Designing an antibody Fv against the ATP synthase epsilon subunit

The target was the epsilon subunit from the F1 sector of membrane-bound ATP synthase in Pseudomonadota.

Target sequence, possibly a single domain of the subunit: MQPGSVTVLADTAIRGQDLDEARALEAKRKAEEHIKSSHGDVDYAQASAELAKAIAKLRVIELTKKAM

Starting Fv, numbered sequentially along each of VH and VL: VH: QVQLVQSGAEVKKPGSSVKVSCKASGGTFNNFAIGWVRQAPGQGLEWVGSVIPIFDETNYARKFQGRVTITADKSSNIAYMELTSLRFEDTAVYYCARAFPVGYSPSSGSIHYAMFVWGQGTTVTVSS VL: QSALTQPPSASGSPGQSVTISCTGTYNDVDFWDAISWYQQHAGKVPKLMIFEVSYRPSGVPDRFSGSKSGNTASLTVSGLQAEDEADYYCSSQIGDDGITVFGGGTKLTVL

Here is the predicted structure of the unmutated complex.
């Protein structure tokens, strides 16, 4: 293993976590827009479930950052 | 369509406890918060606390801390609110409500909830 | 003492507009972004009318609108109708711990 290999792996892991967070934030924004444009109870329930899923992912990411 | 059906009216003595149930039907219980709100005769709405099963969280108003326990049984879709050391001032209608997340602020970590579905209410009367 | 202050009563004639205020001392922008309004007819359960300041859930007439400015949120009922006579409560959440607060309520009378 080269001297720089550990740094590259750690850097890659940080970038992977940042990408997961960016995807979850985008899912959150889309769900919030969906909630605000909802016109029926079924549509609204679906949009809120999408938001709850995005929030769950963001909270897991936050907890993982704290444990590091 | 989700509906919330609460247990029946209770008459209790001071110093005793009450446990109110709230059964959800027509959807999954696990994906929502259940809030508890009370209303004393002729008074406004007062938040008691909540359970958020997906995050395994409970939150209680400071006024009730140490006297209230809010739980959820995911397998039966029943939430419970137990209030102990009852006082005359605890006489109220107790509502459960299904709260949906409607917004999230990543900077503060706050989830915004709104209570879309309300149970019919459970009247608790504390009388000697 | 409630973190949110509402006038105890408001009134208007049919067809007019009435605005109910909800004020407080919190300077937290997130608190004011999370304002909801609930309607409660006498002897009935509360009903969500507005969430996130200005959005109506399905089935709420568009004559109900919400807004905010500074540390004040407002519910406006336009084209006032007899069935709008009810108690109205604002609410929001304190911090990231999910503590909900309600205003003291406003009794709206249609004259």
């Amino acid at each position: 293993m080269q001297p720089g290999s550990v740094t590259v792996l750690a850097d890659t892991a940080i970038r992977g976590q940042d990408l997961d967070e960016a995807r979850a934030l985008e899912a959150k924004r889309k769900a919030e827009e969906h909630i605000k444009s909802s016109h029926g109870d079924v549509d609204y329930a679906q949009a809120s479930a999408e938001l709850a899923k995005a929030i769950a992912k963001l909270r897991v990411i936050e907890l993982t950052k704290k444990a590091m | 369509q989700v509906q919330l059906v609460q247990s029946g009216a209770e008459v209790k003595k001071p110093g005793s406890s009450v446990k109110v149930s709230c059964k959800a039907s027509g959807g999954t219980f696990n994906n929502f918060a259940i809030g508890w709100v009370r209303q004393a005769p002729g008074q406004g709405l007062e938040w008691v606390g909540s359970v958020i099963p997906i995050f395994d969280e409970t939150n209680y108003a400071r006024k009730f801390q140490g006297r209230v326990t809010i739980t959820a049984d995911k397998s039966s879709n029943i939430a419970y609110m137990e209030l102990t050391s009852l006082r005359f001032e605890d006489t109220a209608v107790y509502y459960c409500a299904r709260a949906f997340p409607v917004g999230y602020s990543p900077s503060s970590g706050s989830i915004h909830y709104a209570m879309f579905v309300w149970g019919q209410g459970t009247t608790v009367t504390v009388s000697s | 003492q409630s973190a949110l202050t509402q006038p105890p009563s408001a009134s208007g004639s049919p067809g007019q507009s009435v605005t109910i205020s909800c004020t407080g001392t919190y300077n937290d922008v997130d608190f004011w972004d999370a304002i909801s309004w609930y309607q409660q007819h006498a002897g009935k359960v509360p009903k969500l009318m507005i969430f996130e300041v200005s959005y109506r859930p399905s089935g709420v007439p568009d004559r109900f609108s919400g807004s905010k400015s500074g540390n004040t949120a407002s519910l406006t009922v336009s084209g006032l109708q007899a069935e709008d006579e009810a108690d109205y409560y604002c609410s929001s959440q304190i911090g990231d711990d999910g503590i909900t607060v309600f205003g003291g309520g406003t009794k709206l009378t249609v004259l």

All structures and outcomes here were computed, not measured, and real binding may differ.

The first trial made the edit VH Y104→S, and we would expect binding on par with that of the starting design. The edit replaced a large aromatic side chain in CDR-H3 with a small polar one. Neither version could be placed reliably on the target, so the tie said little about this position. The starting design remained the parent, the best design so far and the basis for the next edit.

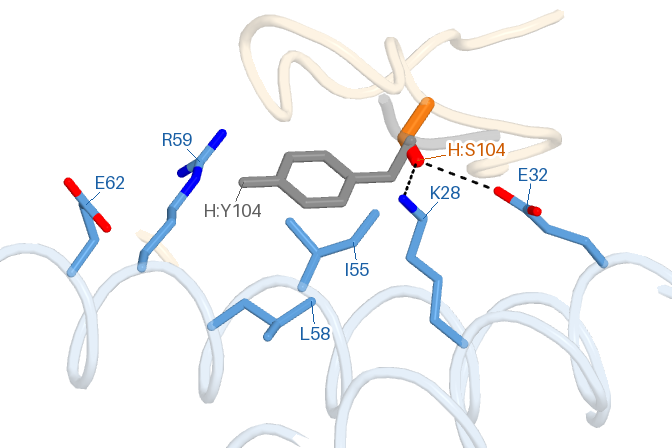
VH Y104→S near target K28, E32, I55, L58, R59 and E62, with the old side chain in gray, the new one in orange and target residues in blue. Here and below, any dashes link polar atoms that lie close in one sampled model; the description keeps to bonds found in a majority of the models.

The VH F100→N variant was predicted to engage the target more strongly than the parent did. With phenylalanine at this CDR-H3 position there had been no dependable binding geometry. With asparagine one emerged, in which N100 formed a hydrogen bond to target S48. A compact amide can pair with a serine hydroxyl, and it may also have fitted where the ring was too bulky. This variant became the parent.

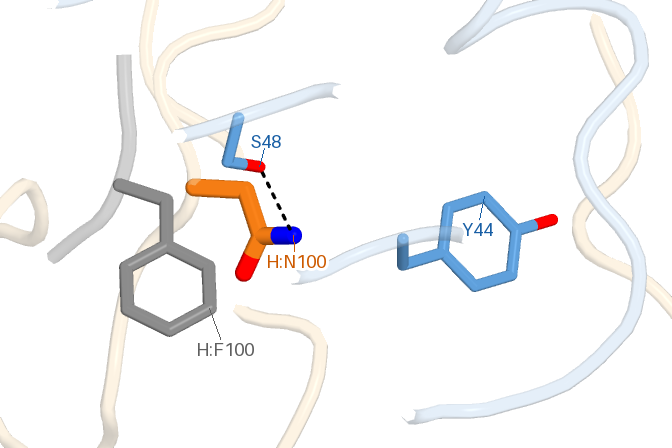
VH F100→N with target Y44 and S48.

With VH F32→H, the predicted affinity fell sharply. In the parent, this CDR-H1 phenylalanine lay against target A45 and S48, small residues that leave room for a ring to approach their helix. Histidine is also flat, but it is smaller and more polar, and in this setting it may have covered the patch less well. The variant had no reliable placement and was dropped.

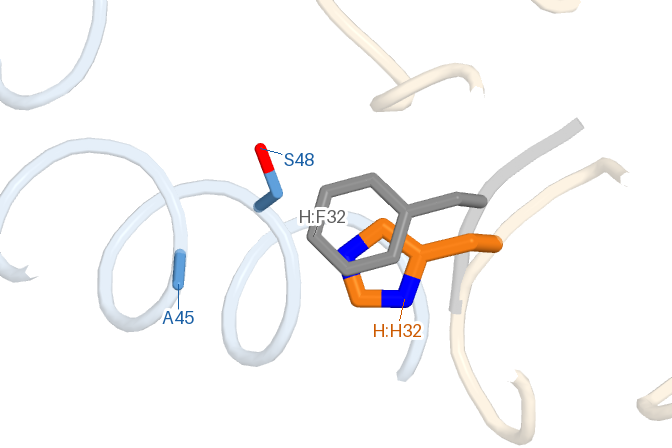
VH F32→H with target A45 and S48.

Following VH I111→D, the modelled complex was much less stable. The CDR-H3 isoleucine had rested on target I55 and R59, whereas the aspartate variant found no convincing position. An acid beside an arginine can look attractive, but arginine also offers a stretch of hydrocarbon. Together with target I55, it probably formed a surface better suited to a nonpolar partner. The parent kept I111.

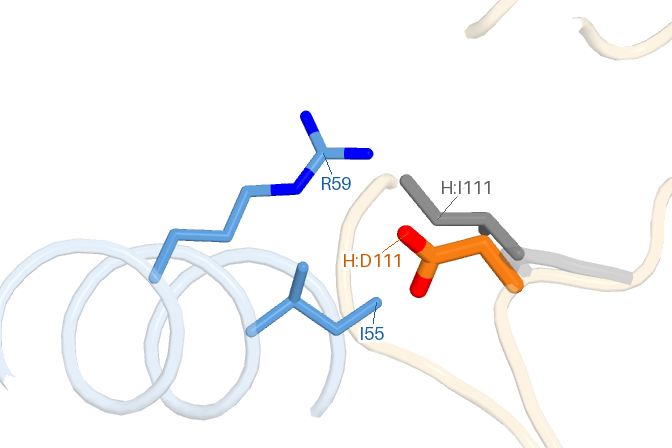
VH I111→D, overlaid on the parent's pose, with target I55 and R59.

The VH I54→T variant roughly kept its predicted affinity. In CDR-H2, I54 had only grazed target A52, and threonine made no persistent contact. The neighbouring VH F55 also lost its packing against target I55. The tie suggested that position 54 contributed little, and with nothing gained the edit was not carried forward.

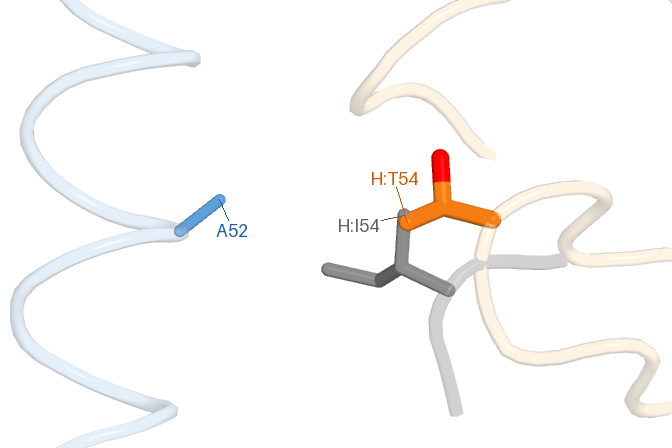
VH I54→T with target A52.

For VL F51→L, we would expect binding about as strong as the parent's. This framework phenylalanine had lain against target I35 and K36. Leucine did not hold on to either, but VL S58 came to rest against target Y44. That new contact may have offset the loss, or the ring's own contacts may have been dispensable. The parent stayed as it was.

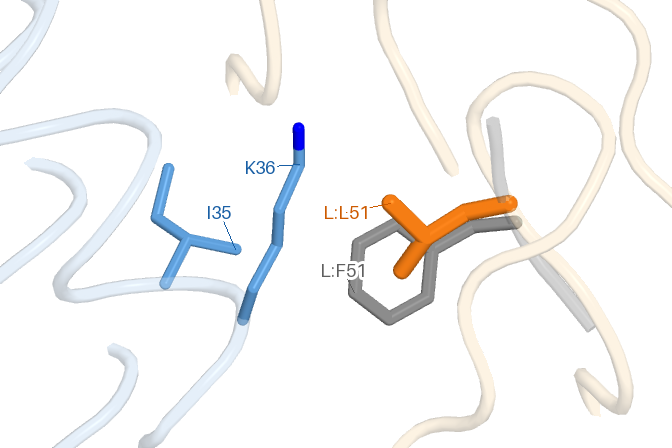
VL F51→L with target I35 and K36.

The VH F55→E variant was predicted to engage the target far less strongly than the parent did. The CDR-H2 ring had covered target I55, A56 and R59, and with glutamate the Fv no longer settled into a clear orientation. As at VH 111, an acid near target R59 did not make up for a lost hydrophobic side chain, probably because much of that patch is nonpolar. F55 was retained.

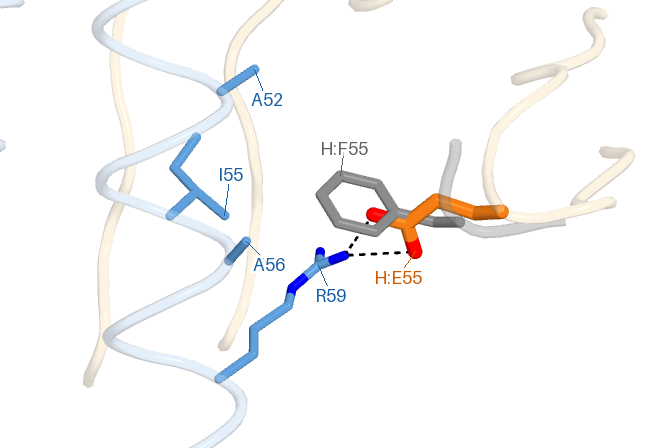
VH F55→E with target A52, I55, A56 and R59.

With VL Y55→R, the computed affinity dropped steeply. This CDR-L2 tyrosine had packed against target K36, and an aromatic face is a good partner for a lysine's long chain and charged tip. Arginine removed the ring and would have brought like charges together, either of which could have hurt. No trustworthy pose remained, and the edit was discarded.

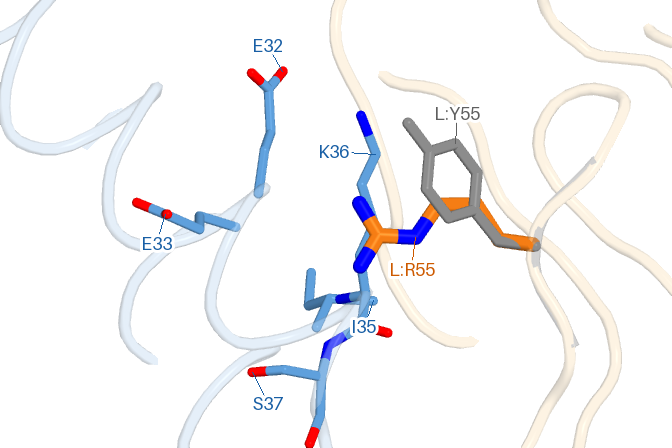
VL Y55→R, overlaid on the parent's pose, with target E32, E33, I35, K36 and S37.

Following VH F116→I, the complex was predicted to be far less stable. F116 in CDR-H3 had leaned on target Y44, one aromatic side chain against another, and the isoleucine variant could not be positioned with confidence. Both residues are hydrophobic, so the flat shape or greater size of the ring was likely what mattered, whether for touching the target or for supporting the loop. The parent kept F116.

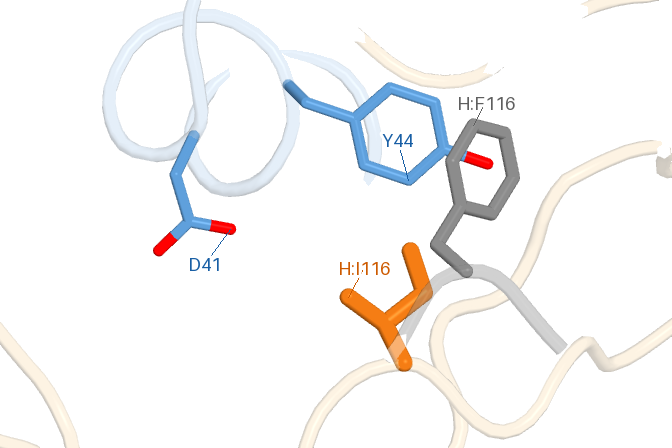
VH F116→I with target D41 and Y44.

The VH N100→K variant lost much of its predicted affinity. Asparagine had hydrogen-bonded to target S48, while lysine left the binding geometry unresolved. Lysine can donate hydrogen bonds too, but it is long and charged. Since phenylalanine had also done worse than asparagine, this site appeared to prefer a compact side chain, and N100 stayed.

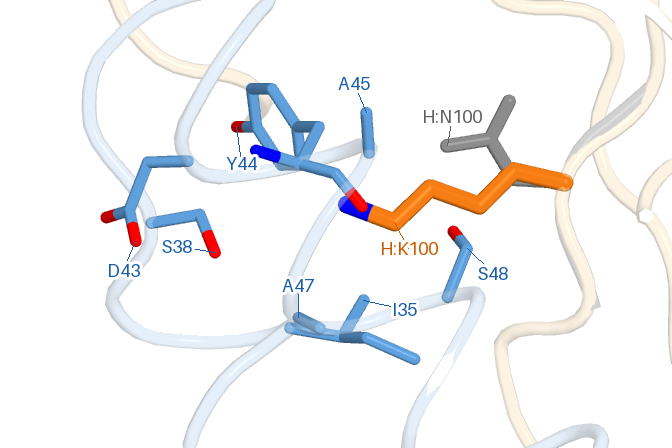
VH N100→K, overlaid on the parent's pose, with target I35, S38, D43, Y44, A45, A47 and S48.

For VL F51→I, we would expect much weaker binding than the parent's. The phenylalanine had touched target I35 and K36, and the variant had no dependable pose. Lost contacts alone did not explain this, because leucine had given them up at no evident cost. Isoleucine branches closer to the backbone and may have sat poorly in the framework. The edit was set aside.

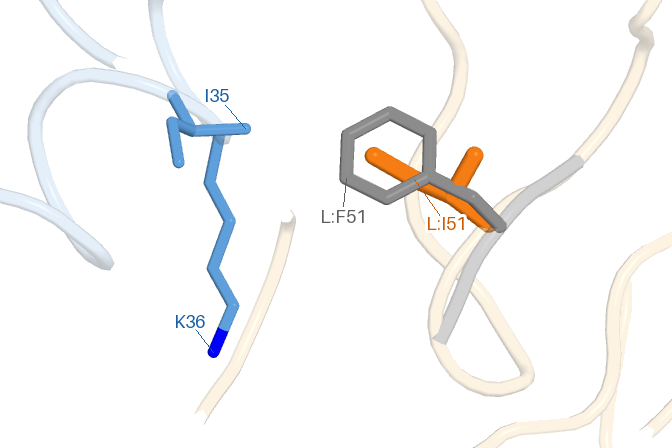
VL F51→I, overlaid on the parent's pose, with target I35 and K36.

The VL Y55→E variant engaged the target far less strongly than the parent in the prediction. Glutamate could in principle have paired with target K36, where the tyrosine had rested, yet no reliable complex formed. Both charges had now fared badly here, which pointed to loss of the ring as the likelier common cause. The tyrosine stayed.

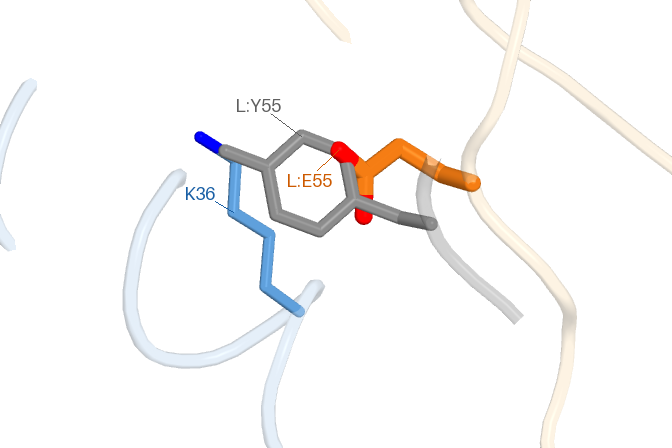
VL Y55→E with target K36.

With VH Y104→F, the expected affinity fell a long way. In the parent, Y104 packed against target K28, I55 and L58, with backbone hydrogen bonding to target K28 and E32. Phenylalanine kept the ring and removed only the hydroxyl, yet the pose became uncertain. The hydroxyl may have helped seat the ring, though these contacts did not show how. The earlier tie with serine was no contradiction, since that parent had no settled interface to lose. Y104 was kept.

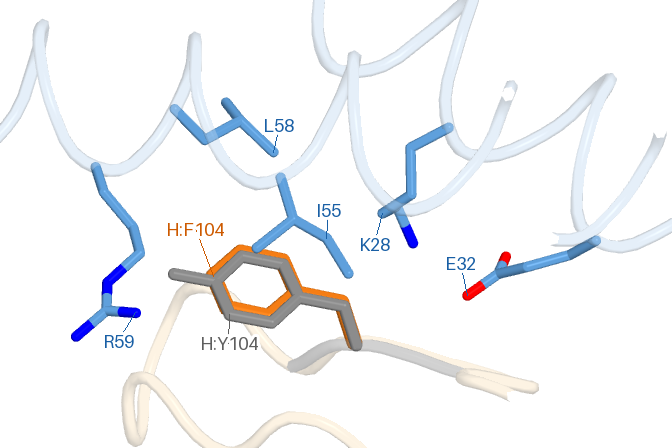
VH Y104→F with target K28, E32, I55, L58 and R59.

Following VL F51→H, the computed complex was much less stable. The phenylalanine's packing on target I35 and K36 gave way to an ill-defined arrangement. With leucine tolerated and both isoleucine and histidine costly, this position seemed to need nonpolar character and a suitable shape together. The parent was unchanged.

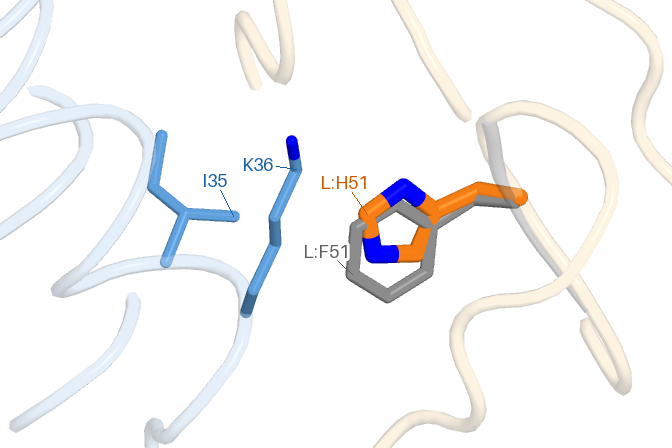
VL F51→H, overlaid on the parent's pose, with target I35 and K36.

The VH P101→L variant gained a great deal of predicted affinity. In CDR-H3, proline had packed against target S48 and L51. Leucine instead lay against target A52 and made a backbone hydrogen bond to target S48. Replacing proline frees a backbone NH and loosens the loop, which may have allowed a better fit. Elsewhere, VH F55 reached target A52 and VH G109 gained a backbone hydrogen bond to target R59. The bond from VH N100 to target S48 disappeared, so it was apparently not essential. This variant became the parent.

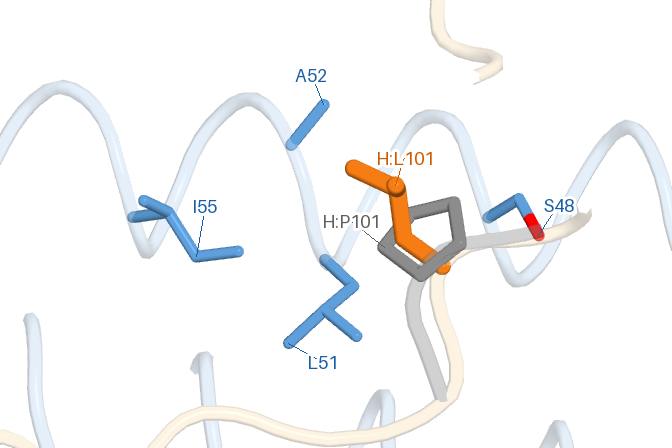
VH P101→L with target S48, L51, A52 and I55.

For VH F32→H/S110→V, we would expect stronger binding than the parent's. F32 had rested on target A45, whereas H32 packed against target Y44. Position 110 in CDR-H3 had no lasting target contact as either serine or valine. Nearby, VH N31 left target A49 and A52, gaining a backbone hydrogen bond to target Y44 along with hydrogen bonding and packing at target S48. VH L101 lost its backbone bond to target S48.

Histidine at VH 32 had been costly earlier, but L101 and V110 were now both present, and either might have changed its effect. Neither new edit was tested alone on this parent, so the credit belonged to the pair. Both were carried forward.

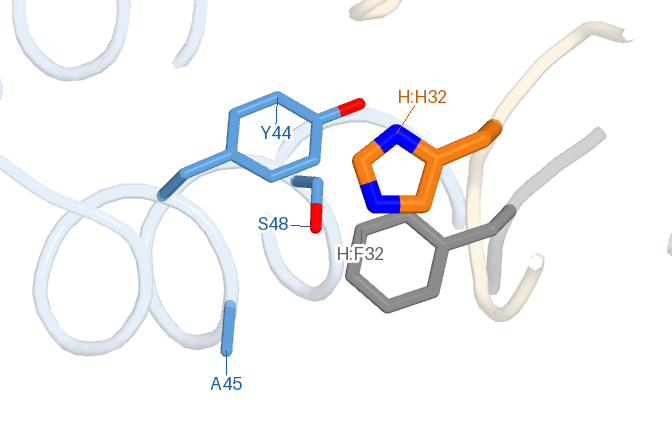
VH F32→H with target Y44, A45 and S48.

That variant was the best overall. It carried VH F32→H/F100→N/P101→L/S110→V with VL unchanged, had a confidently modelled interface, and was predicted to bind far better than the start.

Final sequence: VH: QVQLVQSGAEVKKPGSSVKVSCKASGGTFNNHAIGWVRQAPGQGLEWVGSVIPIFDETNYARKFQGRVTITADKSSNIAYMELTSLRFEDTAVYYCARANLVGYSPSSGVIHYAMFVWGQGTTVTVSS VL: QSALTQPPSASGSPGQSVTISCTGTYNDVDFWDAISWYQQHAGKVPKLMIFEVSYRPSGVPDRFSGSKSGNTASLTVSGLQAEDEADYYCSSQIGDDGITVFGGGTKLTVL

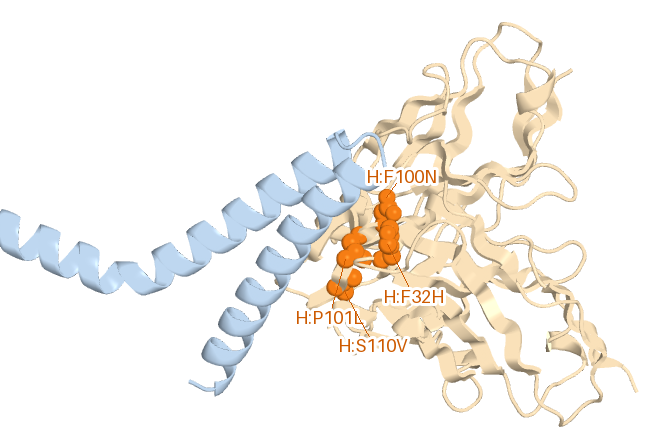
The final complex, with the target in pale blue, the Fv in pale orange and side chains that differ from the start as orange spheres.

Taken together, the predictions favored hydrophobic cover for the helical surface around target A52, I55, L58 and R59, supplied by VH F55, Y104 and I111. They specifically favored tyrosine at VH 104, which in the final model spanned from target K28 to R59 and also hydrogen-bonded to target E62, a plausible job for its hydroxyl. Around target Y44 and S48, they favored a compact asparagine at VH 100, leucine over proline at VH 101 and hydrogen bonding from VH N31, with histidine at VH 32 only in the final combination. They also favored keeping phenylalanine at VH 116, although it no longer made a clear target contact in the final model. Target K36 was best met by tyrosine at VL 55 and phenylalanine, or perhaps leucine, at VL 51.

Charge had a place in the final model, in salt bridges from VH E57 to target R59 and from VH R98 to target D41, though no trial tested them. What the predictions disfavored was trading a packing side chain for a charged one, even beside an opposite charge, putting a long or bulky residue at VH 100, and assuming that a similar-looking residue could stand in for a well-seated aromatic one.